Scientist: What surface does this nanobody cover on its target, an endonuclease domain-containing protein from Sphingomonadaceae?

Colleague: Mainly a hydrophobic patch formed by the target's first helix and a helical stretch much later in the chain. All the structures and binding effects we discuss are computed, not measured.

Scientist: The target sequence is: MTLPEGLLWQALRQRPNGFKFRRQHPAGIYILDFYCAVVRLAIEVDGSSHDGPDALRHDAARTHWLTAQGVTVLRITAADILRDLPAVVDHIISHSQRLLPLHRSPCRGGMITSGTRQIAHVPPPAH

The starting nanobody, numbered sequentially with no antibody scheme, is: QVQLQESGGGLVQAGGSLKLSCTASGLDLSLFALGWFRQIARKKREFVASIEPGDGSINYLDSVKGRFIISRDDAKNTLYLQMNSLKPEDTAVYYCAAILLFIGRGTIRLTIYWGQGTQVTVSS

Backbone model:
Amino acid sequence: MTLPEGLLWQALRQRPNGFKFRRQHPAGIYILDFYCAVVRLAIEVDGSSHDGPDALRHDAARTHWLTAQGVTVLRITAADILRDLPAVVDHIISHSQRLLPLHRSPCRGGMITSGTRQIAHVPPPAH
Amino acid sequence: QVQLQESGGGLVQAGGSLKLSCTASGLDLSLFALGWFRQIARKKREFVASIEPGDGSINYLDSVKGRFIISRDDAKNTLYLQMNSLKPEDTAVYYCAAILLFIGRGTIRLTIYWGQGTQVTVSS
């Protein structure tokens, strides 16, 4: 595990806002850097594997397969982790919170009125 | 005043070796997570190697495992990177970093001290 990945893991293992992340989670033939099962969110930390057509094709196939399994993929750069780890964590948590209503149904069984009033415009993450 | 200063870069033929040094002033490197990063032209800075504080756990970028050796000399307050079997794709500006992470009661504070960088050029 690279140093930027390790820094992010130290933050995510604290279960920020109650979200539980797993490290090195198997998914088909892939291994996800981090995964939150409640919202089916995969966090992928980009190294330098974006170079060359084979690397780009493999990343697209991975994302396509994960999306077909109902997994949302959020890519984070190592540079962003090093620049502003608190902002990266806030971005991940905001994304997880927006996904939560989509993955909660009979188990959470609540009336939607309380949830809809809480959906004031949160700016979309820019990074 | 905290400063990290890299040295040891230069031009080398493919298959050759270089040893990078990073000397710190104003801080005690033994208290920090230490790392080497590199920036290839027009790309983002990438992780190369690290030593954790405490147990001294070492991690490498997969493409450099077995060729690069990270080490430190606490008496000299210096971090090293021995680079062997160099390839043209290792050409980059190399940076040392001293990293301190605090996490407590919903607070995350990350402090990174960076060196100025040293150029490594590997010719074919």

I'll begin in the binder's CDR3, where Ile108 rests against the target's Leu85, Pro86 and Val89. Compare the Ile108 to Val variant with the starting design: which is predicted to bind more tightly?

Colleague: The starting design, which we keep. The variant has no reliable pose. Valine is one carbon shorter, so it may fall short of that nonpolar surface.

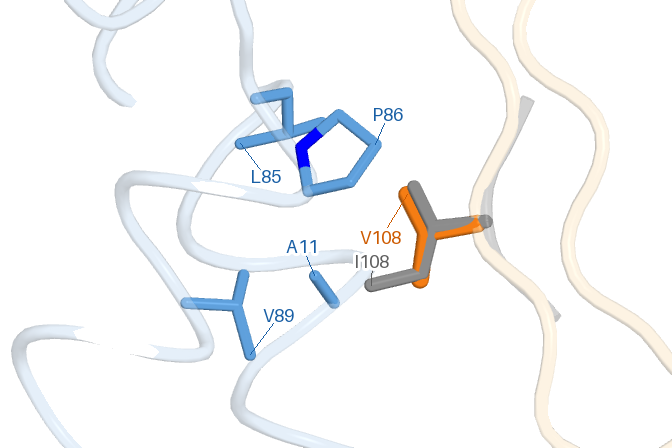
Binder Ile108 to Val near target Leu85, Pro86 and Val89, with the old side chain gray, the new one orange and target residues blue. These views use one predicted model apiece and draw its polar contacts as dashes; the text follows the consensus of the predictions, so the two can differ.

Scientist: Is predicted binding better after Ile108 to Leu, facing those same residues?

Colleague: No, it's far worse, and the placement is again uncertain. Leucine is the same size but branches farther from the backbone, so shape seems to matter as well as greasiness.

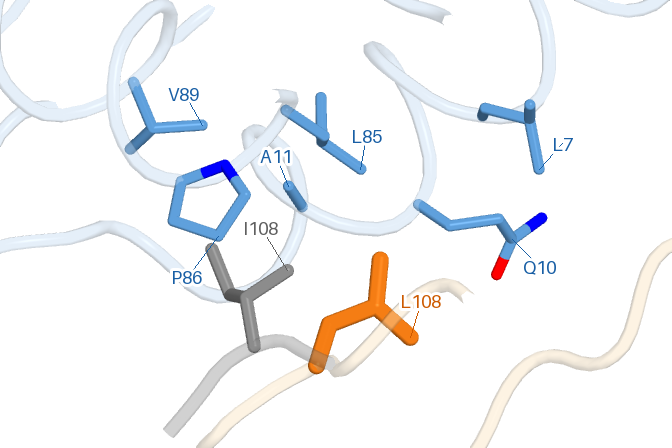
Ile108 to Leu, overlaid on the earlier pose, near target Leu85, Pro86 and Val89.

Scientist: Ile99, also in CDR3, touches the target's Leu3 and Leu7. If the design acquires Ile99 to Val, which way would predicted binding move?

Colleague: Upward, making this the best design so far. Val99 keeps Leu7 and lets go of Leu3. Losing a contact doesn't explain a gain, though a smaller side chain may ease crowding.

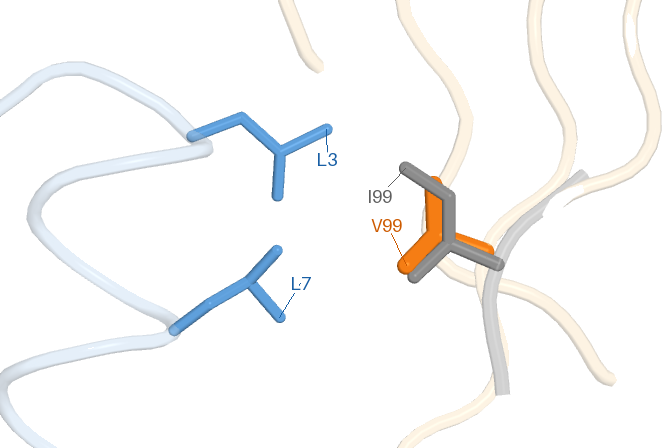
Ile99 to Val beside target Leu3 and Leu7.

Scientist: Ala33 in CDR1 only grazes the target's Leu3. Sort Ala33 to Tyr into a bin: stronger binder, weaker binder or no change.

Colleague: Stronger, by prediction, so it carries forward with Val99. Tyr33 lies against both Leu3 and Leu7. Its ring probably covers hydrophobic surface that alanine cannot reach.

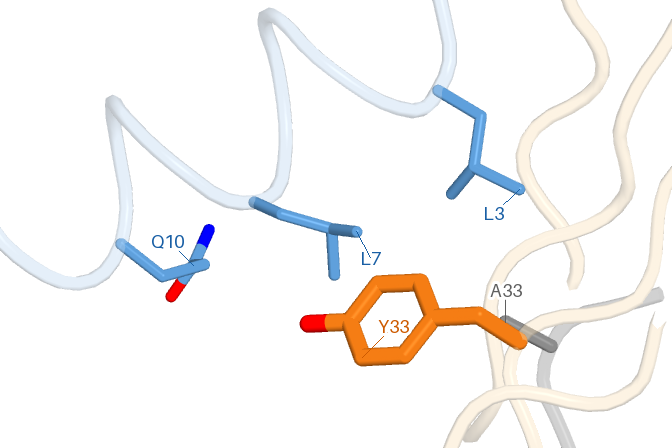
Ala33 to Tyr near target Leu3, Leu7 and Gln10.

Scientist: Ile103 in CDR3 sits against the target's Gln10, Ala11 and Gln14. True or false: Ile103 to Ser would boost predicted affinity.

Colleague: False; it drops sharply, and no dependable pose emerges. Glutamines have polar tips but nonpolar stems, and small, polar serine likely covers those stems and Ala11 poorly.

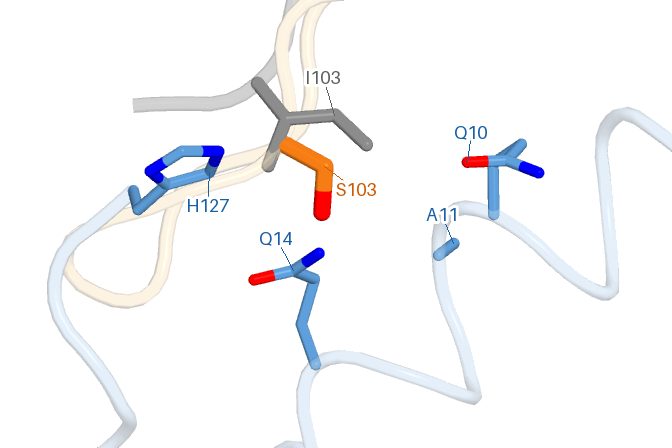
Ile103 to Ser near target Gln10, Ala11 and Gln14.

Scientist: Ser50 in CDR2 contacts the target's Leu3. Between Ser50 to Gly and the best design so far, which should bind more tightly?

Colleague: The predictions prefer the best design so far. Gly50 has no lasting contact with the target. Removing the side chain may leave a gap beside Leu3 or loosen the backbone.

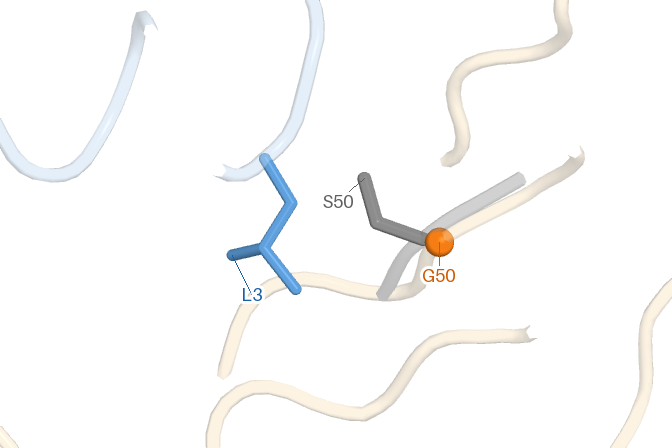
Ser50 to Gly beside target Leu3.

Scientist: Back to Ile103, on the target's Gln10, Ala11 and Gln14. Is modelled binding better after Ile103 to Phe, or not?

Colleague: Not. It's worse. Phe103 touches the same residues, but the binder's Leu101 loses the target's Leu7. The broad ring may fit less snugly and nudge the loop.

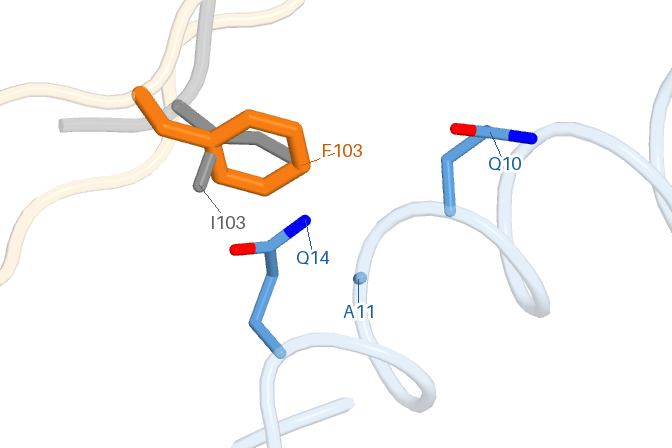
Ile103 to Phe against target Gln10, Ala11 and Gln14.

Scientist: Suppose that position takes Ile103 to Trp instead. Where would computed binding go?

Colleague: Downward, a long way. Trp103 also keeps those partners, while the binder's Ile108 gains the target's Ala11 and loses Val89. That suggests the extra bulk displaces another part of CDR3.

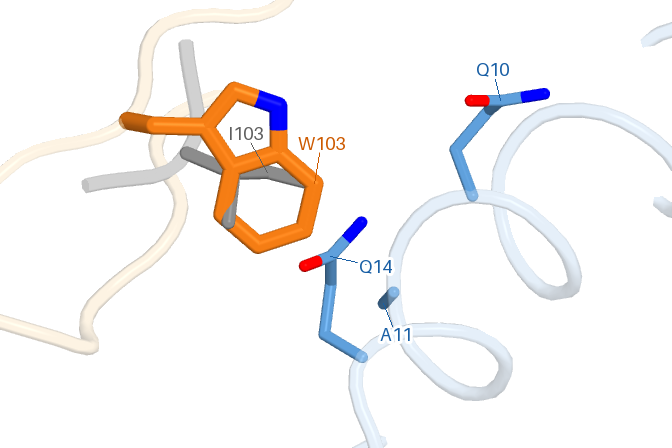
Ile103 to Trp against target Gln10, Ala11 and Gln14.

Scientist: And which bin for Ile103 to Pro at the same site: stronger, weaker or unchanged?

Colleague: Much weaker in the prediction, with no trustworthy pose. Proline has little reach and restricts the backbone, which may distort the loop. Ile103 stays.

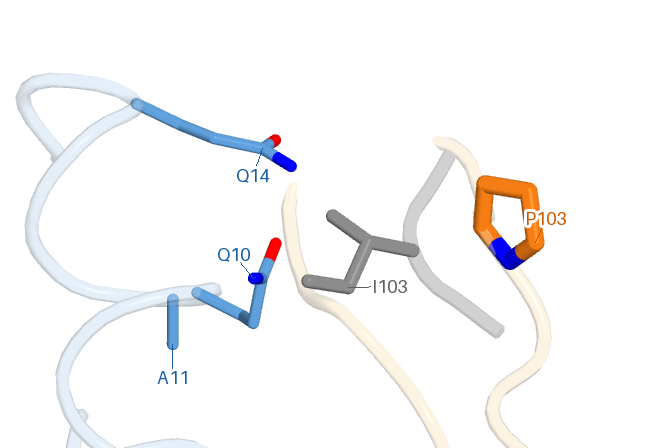
Ile103 to Pro near target Gln10, Ala11 and Gln14.

Scientist: Gly35, by the end of CDR1, just brushes the target's Leu3. True or false: Gly35 to Tyr would raise predicted affinity.

Colleague: False; it falls steeply, and the binder has no convincing placement. Leu3 is already surrounded by the binder's Tyr33, Phe37, Phe47 and Ser50, so another ring probably has no room.

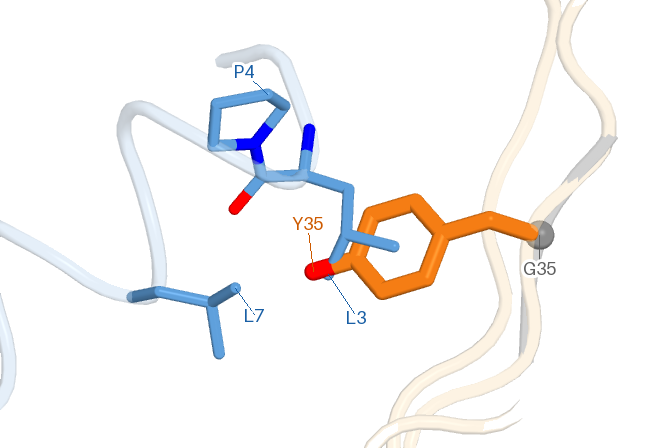
Gly35 to Tyr, overlaid on the earlier pose, near target Leu3, Pro4 and Leu7.

Scientist: Leu110 in CDR3 meets the target's Leu7, Leu82 and Leu85. Which is predicted to bind more tightly, Leu110 to Tyr or the best design so far?

Colleague: The variant, which becomes the best design so far. Tyr110 gives up Leu7, lies against Leu82, Leu85 and Pro86, and hydrogen-bonds to the backbone of Leu82. Meanwhile the binder's Leu101 trades Leu7 for Leu85, which Ile108 no longer touches. The likely benefit is a ring that keeps hydrophobic contact, plus a polar bond that holds it in place.

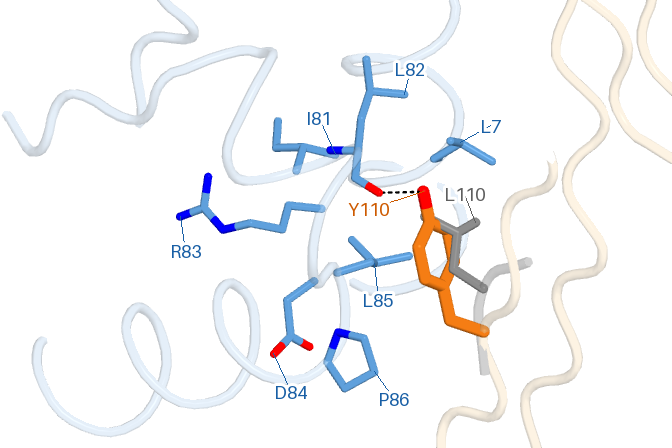
Leu110 to Tyr near target Leu7, Leu82, Leu85 and Pro86.

Scientist: Glu52 in CDR2 makes no consistent contact with the target. Is expected binding better after Glu52 to Met?

Colleague: No, much worse. Met52 makes no consistent contact either, so the contacts don't explain it. Glutamate might support the loop's shape or contribute through its charge.

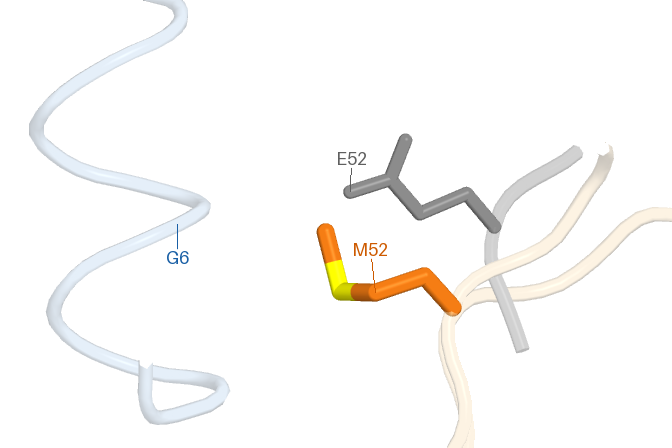
Glu52 to Met near target Gly6.

Scientist: With Tyr110 in place, Ile108 touches the target's Pro86 and Val89. If this design acquires Ile108 to Val, which direction does the prediction move?

Colleague: Steeply downward. Val108 retains Pro86 but loses Val89, and the binder shifts on the target. That fits the idea that valine is too short here.

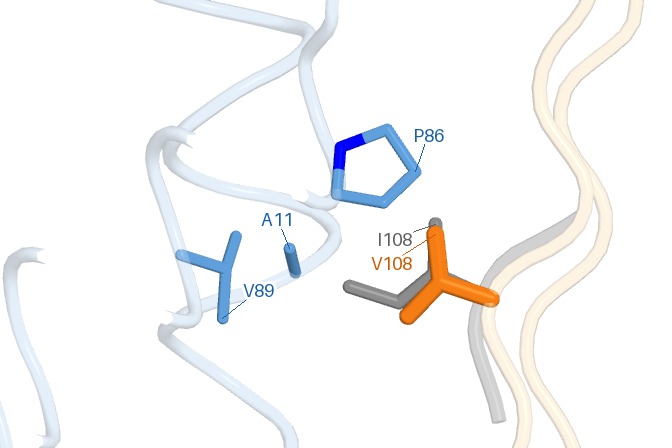
Ile108 to Val in the Tyr110 design, near target Ala11, Pro86 and Val89.

Scientist: Asn59 in CDR2 lies against the target's Met1. Would you file Asn59 to Val under stronger, weaker or no change?

Colleague: Essentially no predicted change, so Asn59 stays. Val59 still touches Met1. A chain end is often mobile and exposed, so a greasier partner may gain little.

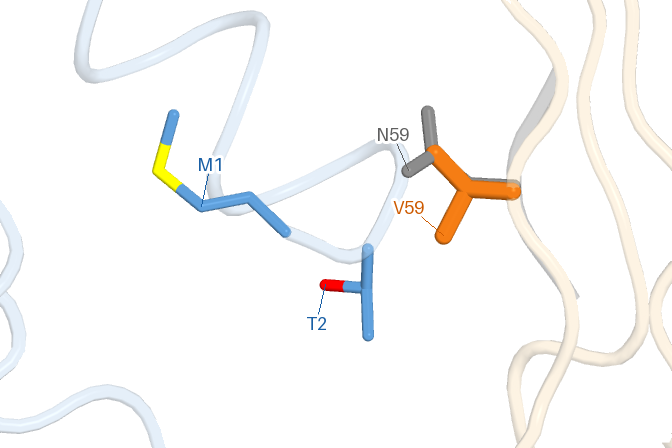
Asn59 to Val beside target Met1 and Thr2.

Scientist: Take Ile108 again, on the target's Pro86 and Val89. True or false: Ile108 to Gly would boost modelled affinity.

Colleague: False; it goes far down, with no settled pose. Glycine leaves no side chain to cover that surface, and it may make CDR3 floppier.

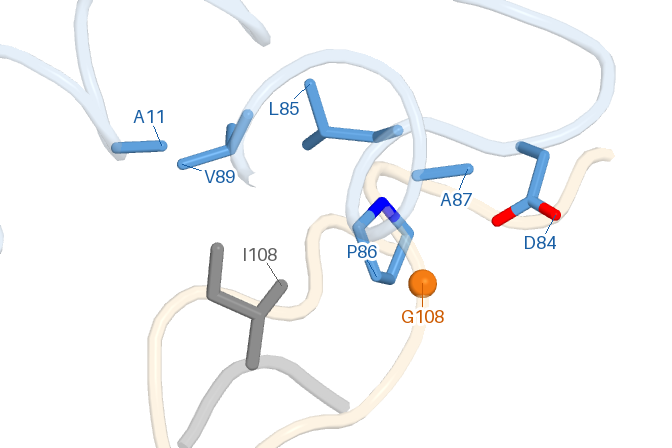
Ile108 to Gly, overlaid on the earlier pose, near target Leu85, Pro86 and Val89.

Scientist: Now Asn59 to Met, at the position touching the target's Met1. Does the variant or the best design so far bind more tightly?

Colleague: Neither; they look equivalent in the predictions, so we keep asparagine. Met59 reaches Thr2 as well as Met1, but extra contact at this edge appears to count for little.

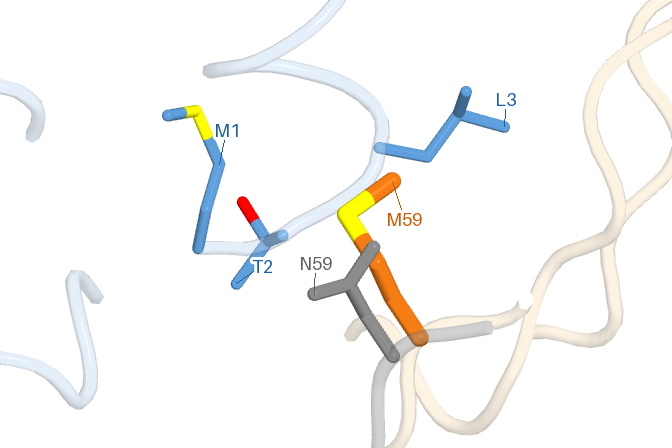
Asn59 to Met near target Met1, Thr2 and Leu3.

Scientist: Is predicted binding better after Ile108 to Phe, where isoleucine meets the target's Pro86 and Val89?

Colleague: No, it's far worse, and the pose can't be trusted. The ring is probably too bulky. With smaller residues and leucine also losing, the site seems to need isoleucine's particular shape.

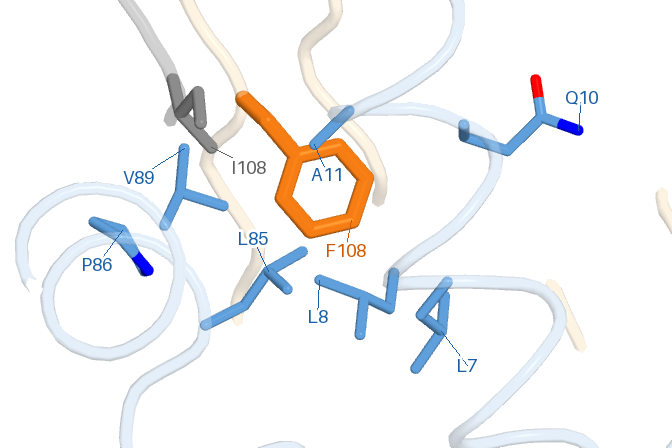
Ile108 to Phe, overlaid on the earlier pose, near target Ala11, Leu85, Pro86 and Val89.

Scientist: The binder's Tyr33 covers the target's Leu3 and Leu7. Given Tyr33 to Arg, which way would computed binding move?

Colleague: Downward, by a lot, and no credible pose remains. Arginine likely puts a charge against leucines that cannot compensate for the water it sheds. Length alone seems no substitute for the ring.

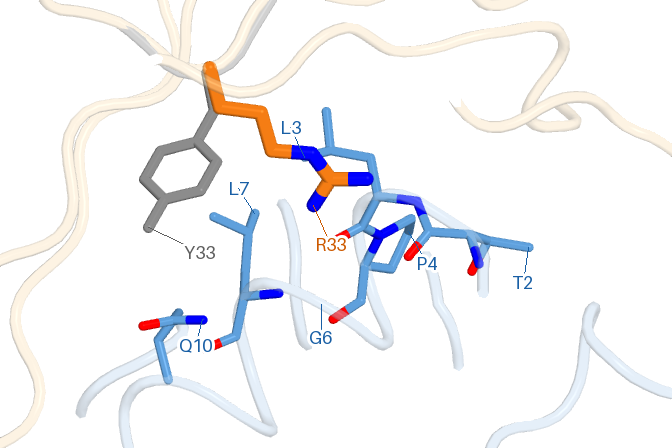
Tyr33 to Arg, overlaid on the earlier pose, near target Leu3, Leu7 and Gln10.

Scientist: Which design comes out best overall?

Colleague: The one combining Ile99 to Val, Ala33 to Tyr and Leu110 to Tyr. It is predicted to bind far better than the start, with moderate confidence in the modelled interface.

Its sequence is: QVQLQESGGGLVQAGGSLKLSCTASGLDLSLFYLGWFRQIARKKREFVASIEPGDGSINYLDSVKGRFIISRDDAKNTLYLQMNSLKPEDTAVYYCAAVLLFIGRGTIRYTIYWGQGTQVTVSS

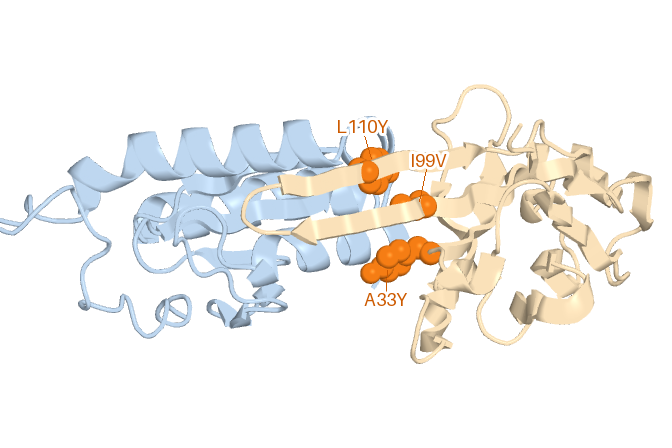
The whole final complex, with the target pale blue, the binder pale orange and the side chains that differ from the start as orange spheres.

Scientist: So what does this target want from a binder?

Colleague: The predictions favor closely fitted hydrophobic cover for both helical stretches. Over the target's Leu3 and Leu7, they favor a ring at binder position 33, compact valine at 99, serine at 50 and glycine at 35. Framework residues Phe37 and Phe47 also cover Leu3, while Phe37, Ile112 and Trp114 meet Leu82, though none of these is varied here.

In CDR3, they favor isoleucine at 103 against the target's Gln10, Ala11 and Gln14, and isoleucine at 108 against Pro86 and Val89. Leu101 bridges Gln10 and Leu85, and tyrosine at 110 pairs hydrophobic contact with a hydrogen bond to the Leu82 backbone. Position 59 tolerates valine or methionine without benefit.

The swaps to avoid, by these predictions, are arginine at 33, bulk at 35, stripping the side chain from 50, methionine in place of Glu52, and changing the size or shape of either Ile103 or Ile108.